# Editing a minibinder against a Pseudomonas PaaI family thioesterase

An arginine on a short loop between strands marked the binding site on this target, a PaaI family thioesterase from Pseudomonas. Beside it lay a lysine and a largely hydrophobic stretch of sheet, which a 74-residue minibinder met with its second helix. All structures and binding outcomes described here came from computation, and none was measured.

Target sequence: MSKTQDNPDRLFIQEFITNQWTDRPVTGSPLAVLLGMKLLSASRGEIRASFDVGSNFTQGGGAVQGGIVTSLLDFGMAFAGLSVLDTGKTATTIALSVNFLRPAYSGIHEVHAQLDKVGRNLLYASAKLYCQNGSLIATANSPLAIISIPS

Starting binder: QDDEDEFDEELEEILSFFSEEDRDDVEIIIEVAKEYISSGGSSDEALELIAAAAEDFDDDDDDVREEFRELLSH

The predicted pose of the binder on its target:
């Protein structure tokens, strides 16, 4: 068995897809655990995930802080990127563009993320974030760099 | 014809500067540059992003820079 380092989130999404799982918690990232992240469904280059955003992530006016909203979208796009990568590769965010359309409040949110283009060294992802009632909260686009994990 | 035809022609001309293997990467870089400009960034800064991400791009070549500027203006 190789002792090559691998991104635990990449390993998880590959296992998720290979075993045709649904509705499994993400445990490889402390922030994903804190945000209650679960993969709902996944295929190569496309994922749906949910988050249970606690009231401890709200700002003084009661809405979820915009950086937390951004984190949910970024997790979705990153996992879409990891879903197409081989052992020993990971994806790193180069930039994030986010449009905030509605306030987010604590509770369940669902991100839908996909890869719009797959290059040899770069990925381009997009994501949409929905609240529990189906309203569109925010959208994002992100280029990701494909990098090797040192062995 | 309209801006879409001009964009496609300029895009294919630019892509001819790069290997077949890198064309999807260059298209991604162009989308990044367009988003940067639409968010208030300058075209010169967008060209620097392209140059930083594409090994074959020479940002000192005025003809290549002008072709990217024209493409990004669509």
């Amino acid at each position: 068995m190789s002792k090559t380092q691998d991104n635990p989130d990449r390993l998880f999404i590959q296992e998720f897809i290979t075993n045709q799982w649904t509705d499994r918690p993400v445990t490889g990232s402390p922030l994903a655990v804190l945000l209650g992240m679960k993969l709902l469904s996944a295929s190569r280059g496309e994922i749906r995930a949910s988050f249970d955003v606690g009231s401890n992530f709200t700002q003084g006016g009661g809405a979820v802080q915009g950086g937390i909203v951004t984190s949910l979208l970024d997790f979705g796009m990153a996992f879409a990127g990891l879903s197409v990568l081989d052992t020993g590769k990971t994806a790193t965010t180069i930039a994030l563009s986010v449009n905030f359309l509605r306030p987010a409040y604590s509770g369940i949110h669902e991100v839908h993320a996909q890869l719009d283009k797959v290059g040899r060294n770069l990925l381009y992802a997009s994501a949409k974030l929905y609240c529990q009632n189906g309203s569109l909260i925010a959208t994002a686009n992100s280029p990701l760099a494909i990098i090797s994990i040192p062995s | 014809q309209d801006d879409e035809d001009e964009f496609d022609e300029e895009l294919e001309e630019i892509l001819s500067f790069f290997s077949e293997e890198d064309r999807d990467d260059v298209e991604i870089i162009i989308e990044v540059a367009k988003e940067y400009i639409s968010s208030g960034g300058s075209s010169d800064e967008a060209l620097e992003l392209i140059a930083a991400a594409a090994e074959d791009f020479d940002d000192d070549d005025d003809d290549v820079r002008e072709e990217f500027r024209e493409l990004l203006s669509h």

In the starting model, binder Glu21 and Asp22 formed salt bridges with target Arg120, as binder Asp24 and Glu27 did with target Lys117. Binder Asp25 hydrogen-bonded to the target loop, and Ile28, Ile29, Glu31, Val32 and Glu35 continued along the sheet. Every edit was to the binder, and residues numbered above 74 belong to the target. Each candidate was made from, and compared with, the best design so far, called the reference.

1. The p.Glu21Val/p.Ile29Val candidate was predicted to bind far less tightly than the reference, which was still the starting design. Glu21 had paired with target Arg120, and Ile29 had rested against Leu122. The candidate could not be placed reliably, so its contacts were unknown. The valines removed a charge and shortened a hydrophobic side chain, and either loss may have mattered.

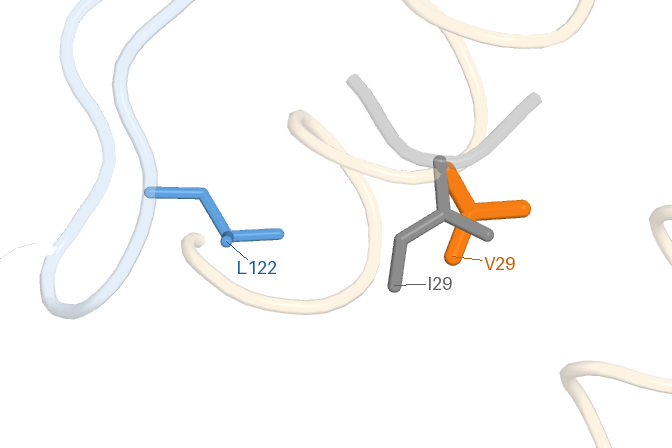
The p.Ile29Val edit beside target Leu122, overlaid on the reference pose, with the old side chain gray, the new one orange and the target residue blue. Here and below, any dashes link polar atoms that lie close in one sampled model; some don't hold up in repeat predictions, and the text doesn't count them.

2. In the modelled complex, p.Asp25Glu/p.Ile29Leu bound far less favorably, and its position was uncertain. Asp25 had hydrogen-bonded to the target backbone at Arg120, Asn121 and Leu122, and to the Asn121 side chain. Backbone groups have little freedom to follow a displaced carboxylate, so one extra methylene could have spoiled the fit. Leucine also changed the shape presented to Leu122, and the two effects could not be separated.

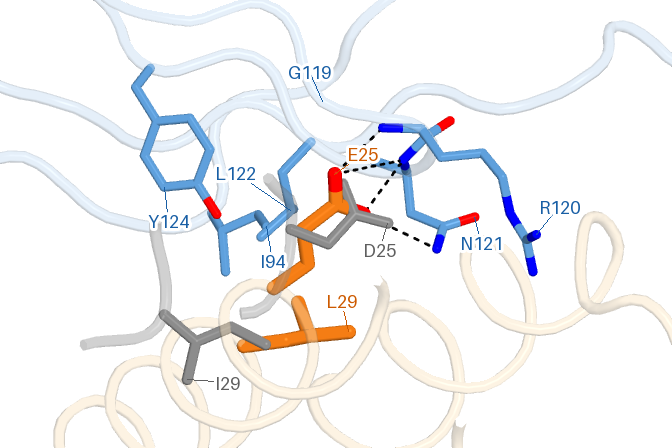
The p.Asp25Glu/p.Ile29Leu edits with target Gly119, Arg120, Asn121 and Leu122.

3. Binding was next computed for p.Asp22Thr/p.Asp24Glu and came out far weaker. In the reference, Asp22 had bridged to target Arg120 and Asp24 to Lys117. Threonine gave up one charge, while glutamate kept the other on a longer arm. Poorer pairing with these basic residues was a plausible cause, though there was no dependable pose to confirm it.

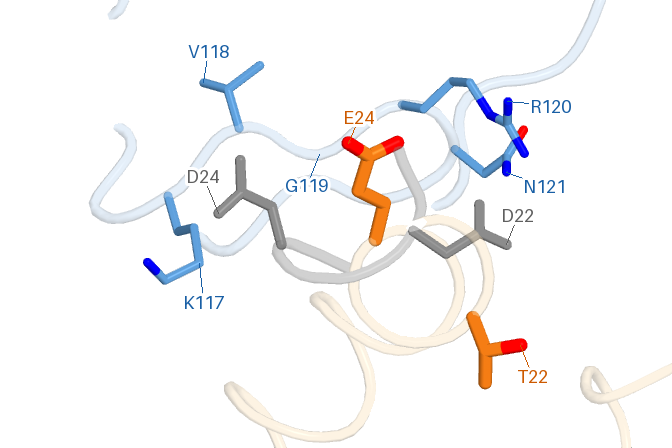
The p.Asp22Thr/p.Asp24Glu edits overlaid on the reference pose, near target Lys117 and Arg120.

4. For p.Asp24Trp/p.Glu27Tyr, predicted binding moved steeply downward. Both acids had lain against target Lys117 and formed salt bridges with it. Aromatic rings can sit well against lysine, but they add bulk and cannot balance its charge. No convincing binding mode emerged, and the likeliest reading was that this lysine needed an acidic partner.

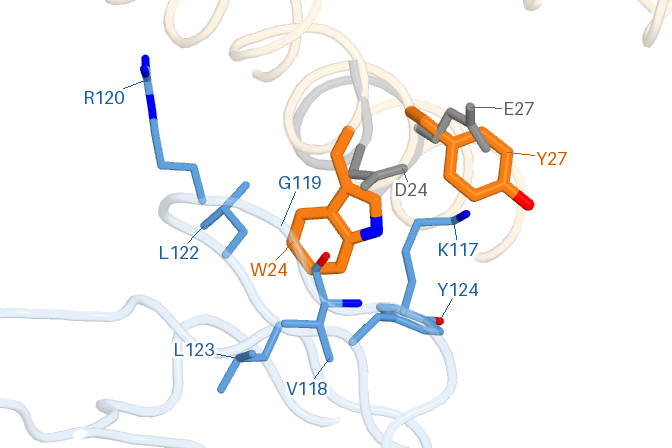
The p.Asp24Trp/p.Glu27Tyr edits overlaid on the reference pose, around target Lys117, Val118 and Tyr124.

5. With p.Glu21Ile/p.Ile29Phe/p.Glu31Ala, modelled binding got much worse. The original side chains had met target Arg120, Leu122 and Tyr124, respectively, and the new ones could not be located with confidence. A lost salt bridge, crowding at Leu122 or reduced cover over Tyr124 could each have contributed.

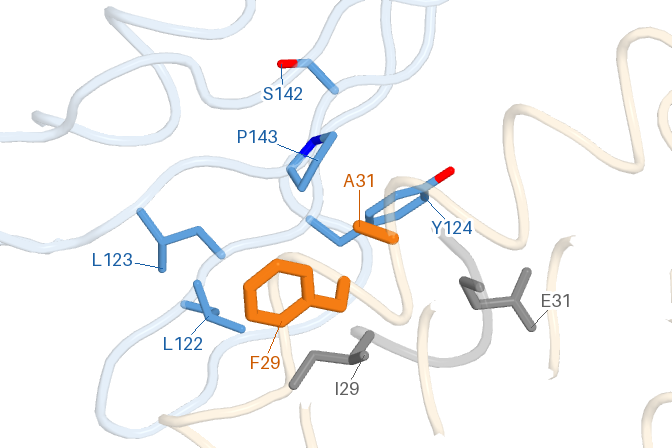
The p.Ile29Phe/p.Glu31Ala edits overlaid on the reference pose, with target Leu122, Tyr124 and Pro143.

6. The p.Ile28Glu/p.Ile29Phe/p.Glu31Leu candidate was expected to bind far less tightly. Ile28 had occupied the middle of the interface, against target Lys117, Leu122, Leu123 and Tyr124. A carboxylate there would probably have paid heavily for shedding its water. Without a trustworthy pose, however, that cost could not be distinguished from the effects of the other edits. The starting design remained the reference.

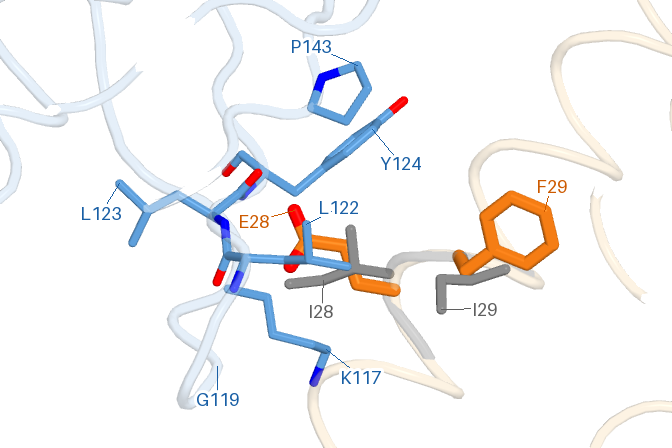
The p.Ile28Glu/p.Ile29Phe edits overlaid on the reference pose, against target Lys117, Leu122, Leu123 and Tyr124.

7. In the computed complex, p.Ala53Met/p.Asp56Tyr bound more favorably and became the reference. Neither position, both in the binder's third helix, had made a steady contact before. Met53 now reached target Ile94 and Pro143, and Tyr56 lay across Thr92, Ile94, Ala145 and Ile147. A flexible nonpolar chain and a broad ring suited this mostly hydrophobic patch, so the gain probably came from burying more of it. Both edits were carried forward, their separate shares unknown.

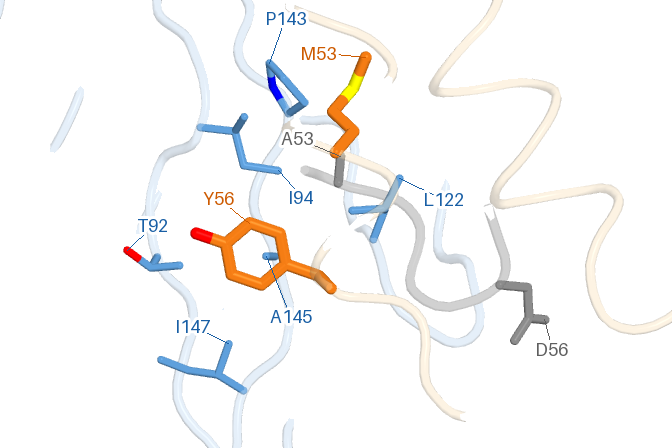
The p.Ala53Met/p.Asp56Tyr edits with target Thr92, Ile94, Pro143, Ala145 and Ile147, the old binder overlaid on the new pose.

8. When p.Met53Ile/p.Phe57Trp was assessed, its predicted binding was weaker. Ile53 kept target Ile94 but exchanged Pro143 for Leu122. In the binder loop after the third helix, Phe57 had touched Asn121 and Leu122, whereas tryptophan met only Asn121. Binder Tyr56 also lost Ile147. The shorter, branched isoleucine, the larger ring, or both may have disturbed the seating of this helix.

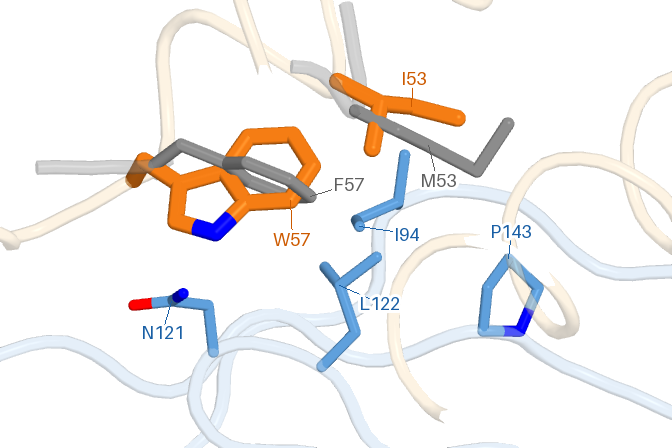
The p.Met53Ile/p.Phe57Trp edits with target Ile94, Asn121, Leu122 and Pro143.

9. For p.Ile30Tyr/p.Val32Ala/p.Phe57Leu, computed binding moved upward, and all three edits entered the reference. Val32 had contacted target Tyr124 and Pro143, and alanine retained Pro143. Leu57 kept Leu122 while giving up Asn121, and binder Glu35 gained contact with Ser97. Position 30 had no steady target contact before or after. Smaller side chains at 32 and 57 may have let the binder settle more comfortably, but the contacts alone did not explain the gain.

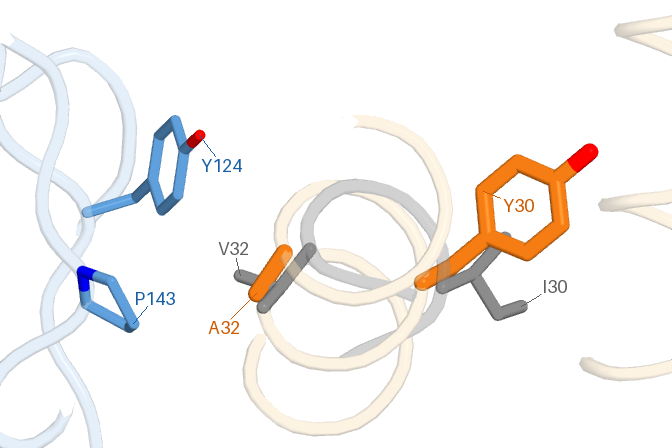
The p.Ile30Tyr/p.Val32Ala edits with target Tyr124 and Pro143.

10. With p.Ile28Val/p.Glu35Asp, predicted binding stayed about where it was, and the reference was kept. Valine reached the same target residues as isoleucine: Lys117, Leu122, Leu123 and Tyr124. Asp35 left Ser97 to lie against Tyr124 and hydrogen-bond with it, and binder Ala32 also picked up Tyr124. Either both edits were nearly neutral or their effects cancelled.

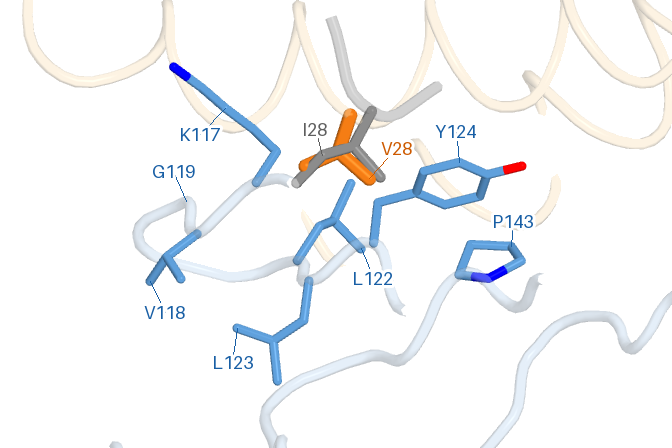
The p.Ile28Val edit among target Lys117, Leu122, Leu123 and Tyr124.

11. The p.Glu31Pro/p.Ala32Glu candidate was predicted to bind much less tightly, and no reliable placement was found. Glu31 had leaned on target Tyr124, and Ala32 on Pro143. Proline lacks the amide hydrogen that a helix needs and may have distorted the binder's second helix. Glutamate at 32 would also have pushed bulk and charge toward a nonpolar surface.

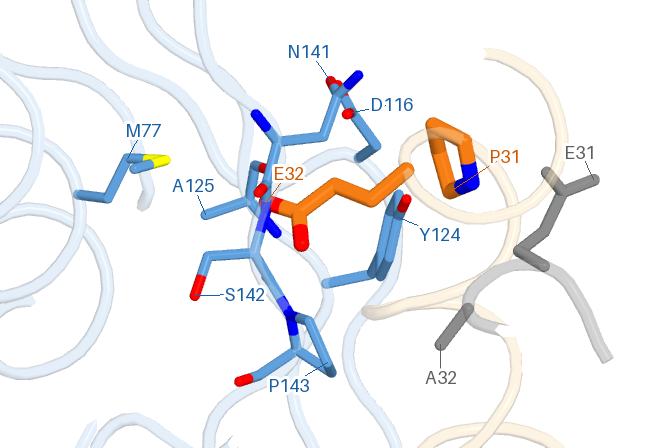
The p.Glu31Pro/p.Ala32Glu edits overlaid on the reference pose, near target Tyr124, Asn141 and Pro143.

12. In the modelled complex, p.Ala32Arg/p.Tyr56Met bound far less favorably. Arg32 kept target Pro143 and extended to Ala95, while binder Glu35 traded its Ser97 contact for a hydrogen bond to Tyr124. Met56 touched Leu122 and Ala145 but no longer covered Thr92, Ile94 or Ile147. Losing the ring's broad footprint and fitting arginine into alanine's space were both plausible costs.

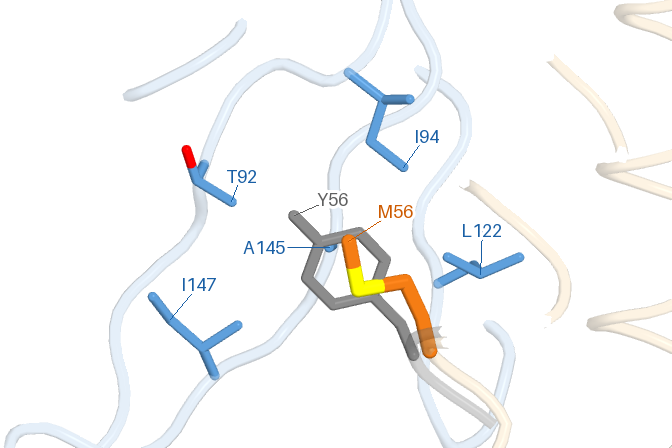
The p.Tyr56Met edit with target Thr92, Ile94, Leu122, Ala145 and Ile147.

13. Binding computed for p.Ile28Val/p.Glu31Leu came out stronger, and this candidate became the reference. The partners were unchanged: Val28 met target Lys117 and Leu122 through Tyr124, and Leu31 met Tyr124. Leucine probably offered that ring a better nonpolar surface than glutamate had. The level result with Val28 in candidate 10 fitted this reading, although neither edit was tried alone. If so, Leu31 had been outweighed by its companion edits in candidate 6.

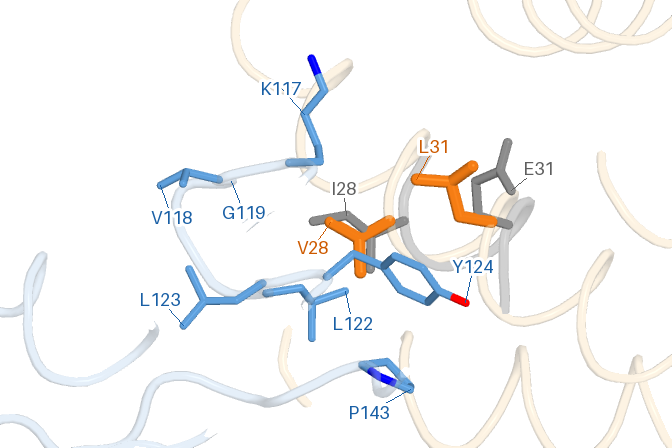
The p.Ile28Val/p.Glu31Leu edits with target Lys117, Leu122, Leu123 and Tyr124.

14. For p.Glu48Arg/p.Ala52Arg, predicted binding showed no clear shift, and neither edit was kept. Both positions, in the binder's third helix, had lacked steady target contacts. Arg48 still had none, and Arg52 only grazed Ile94. Even this sizeable change in charge seemed to matter little at the margin of the interface.

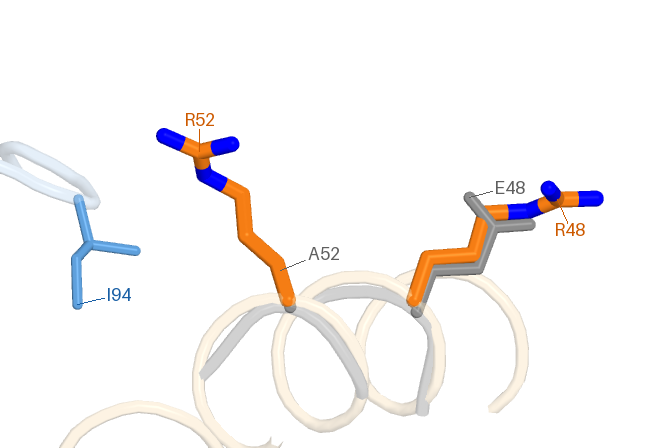
The p.Glu48Arg/p.Ala52Arg edits with target Ile94.

15. With p.Glu27Asp/p.Ala52Arg, modelled binding got worse. Asp27 preserved both the packing and the salt bridge with target Lys117, and Arg52 found no steady partner, so the contacts offered no explanation. Because Arg52 had been tolerated in candidate 14, suspicion fell on the shorter acid, which may have reached the lysine with poorer geometry.

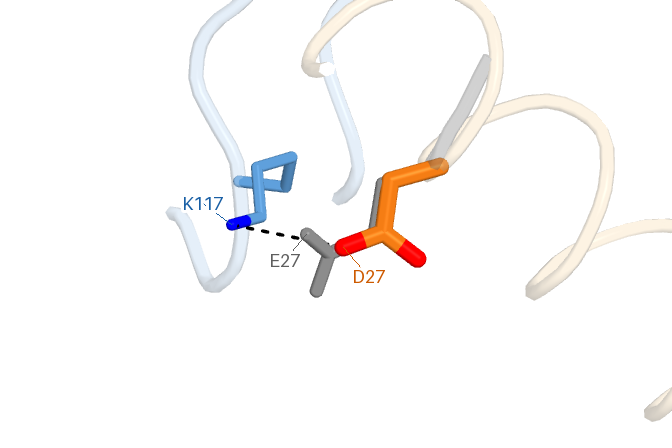
The p.Glu27Asp edit beside target Lys117.

16. The p.Glu27Asp/p.Glu35Asp/p.Ala52Arg candidate was expected to bind less tightly than the reference. Asp27 again held target Lys117, and Arg52 brushed Ile94. Asp35 kept the hydrogen bond to Ser97 but lost the packing that glutamate had provided, and binder Leu57 came away from Leu122. Those losses may have contributed, although the two edits shared with candidate 15 had already lowered the prediction without Asp35.

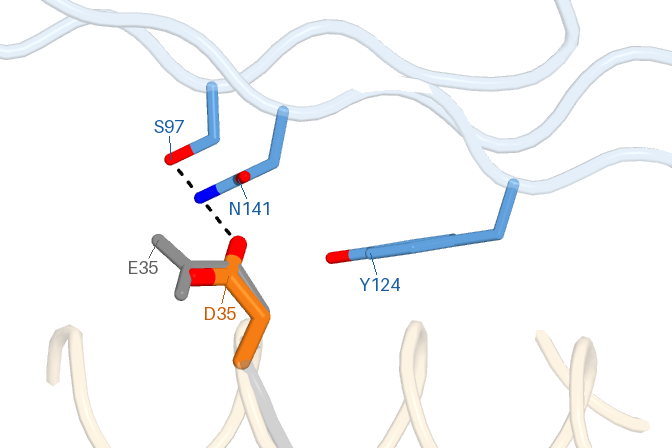
The p.Glu35Asp edit with target Ser97, Tyr124 and Asn141.

17. In the computed complex, p.Val28Met/p.Ala32Leu/p.Leu49Ile bound far less favorably. Met28 kept valine's partners, but Leu32 touched only target Pro143, where alanine in this reference had also met Tyr124. Ile49 lost leucine's faint contact with Ile94 and Ala95. Elsewhere, binder Leu31 left Tyr124, and Glu35 lost Ser97 entirely. The pattern suggested that added bulk at 28, 32 or both had propped this end of the second helix away from the sheet.

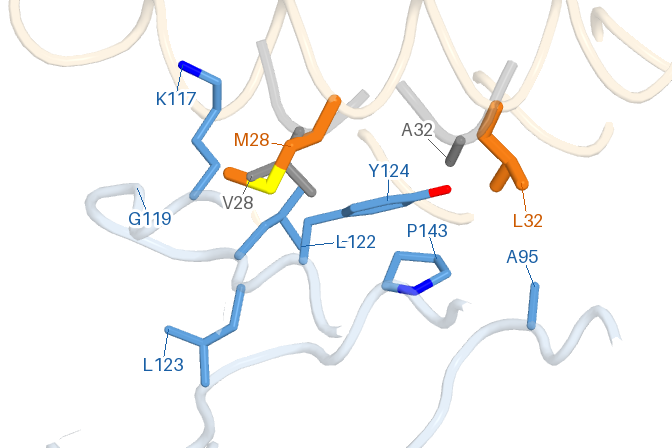
The p.Val28Met/p.Ala32Leu edits with target Lys117, Leu122, Tyr124 and Pro143.

The best design overall was candidate 13, carrying p.Ile28Val/p.Ile30Tyr/p.Glu31Leu/p.Val32Ala/p.Ala53Met/p.Asp56Tyr/p.Phe57Leu. It was predicted to bind far better than the starting design, and its interface was modelled with confidence.

Final binder: QDDEDEFDEELEEILSFFSEEDRDDVEVIYLAAKEYISSGGSSDEALELIAAMAEYLDDDDDDVREEFRELLSH

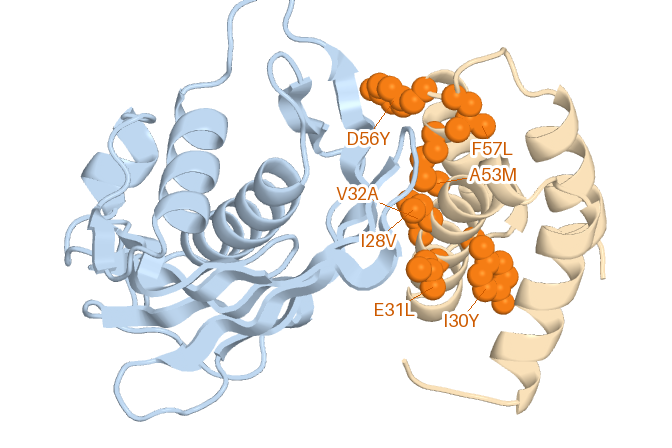
The whole final complex, with the target pale blue, the binder pale orange and the side chains that differ from the start as orange spheres.

The predictions favored a binder that met the target's basic edge with acids and its sheet with well-fitted nonpolar side chains. In the final model, binder Asp22 and Asp58 paired with target Arg120, Glu21 made a backbone hydrogen bond with it, Asp24 and Glu27 held Lys117, and Asp25 engaged the loop backbone. Over the sheet, the favored set was valine or isoleucine at 28, Ile29 and Leu57 against target Leu122, Leu31 on Tyr124, and a small Ala32 beside Pro143, with Glu35 reaching Ser97. From the third helix, a long, flexible Met53 and an aromatic Tyr56 covered the patch around target Ile94.

Since the edits always came in groups, the cautions were inferences. The predictions went against removing or resizing the acids facing Lys117 and the Arg120 loop, replacing Ile29, putting charge at 28 or proline at 31, enlarging 32 or 57, and giving up Met53 or Tyr56.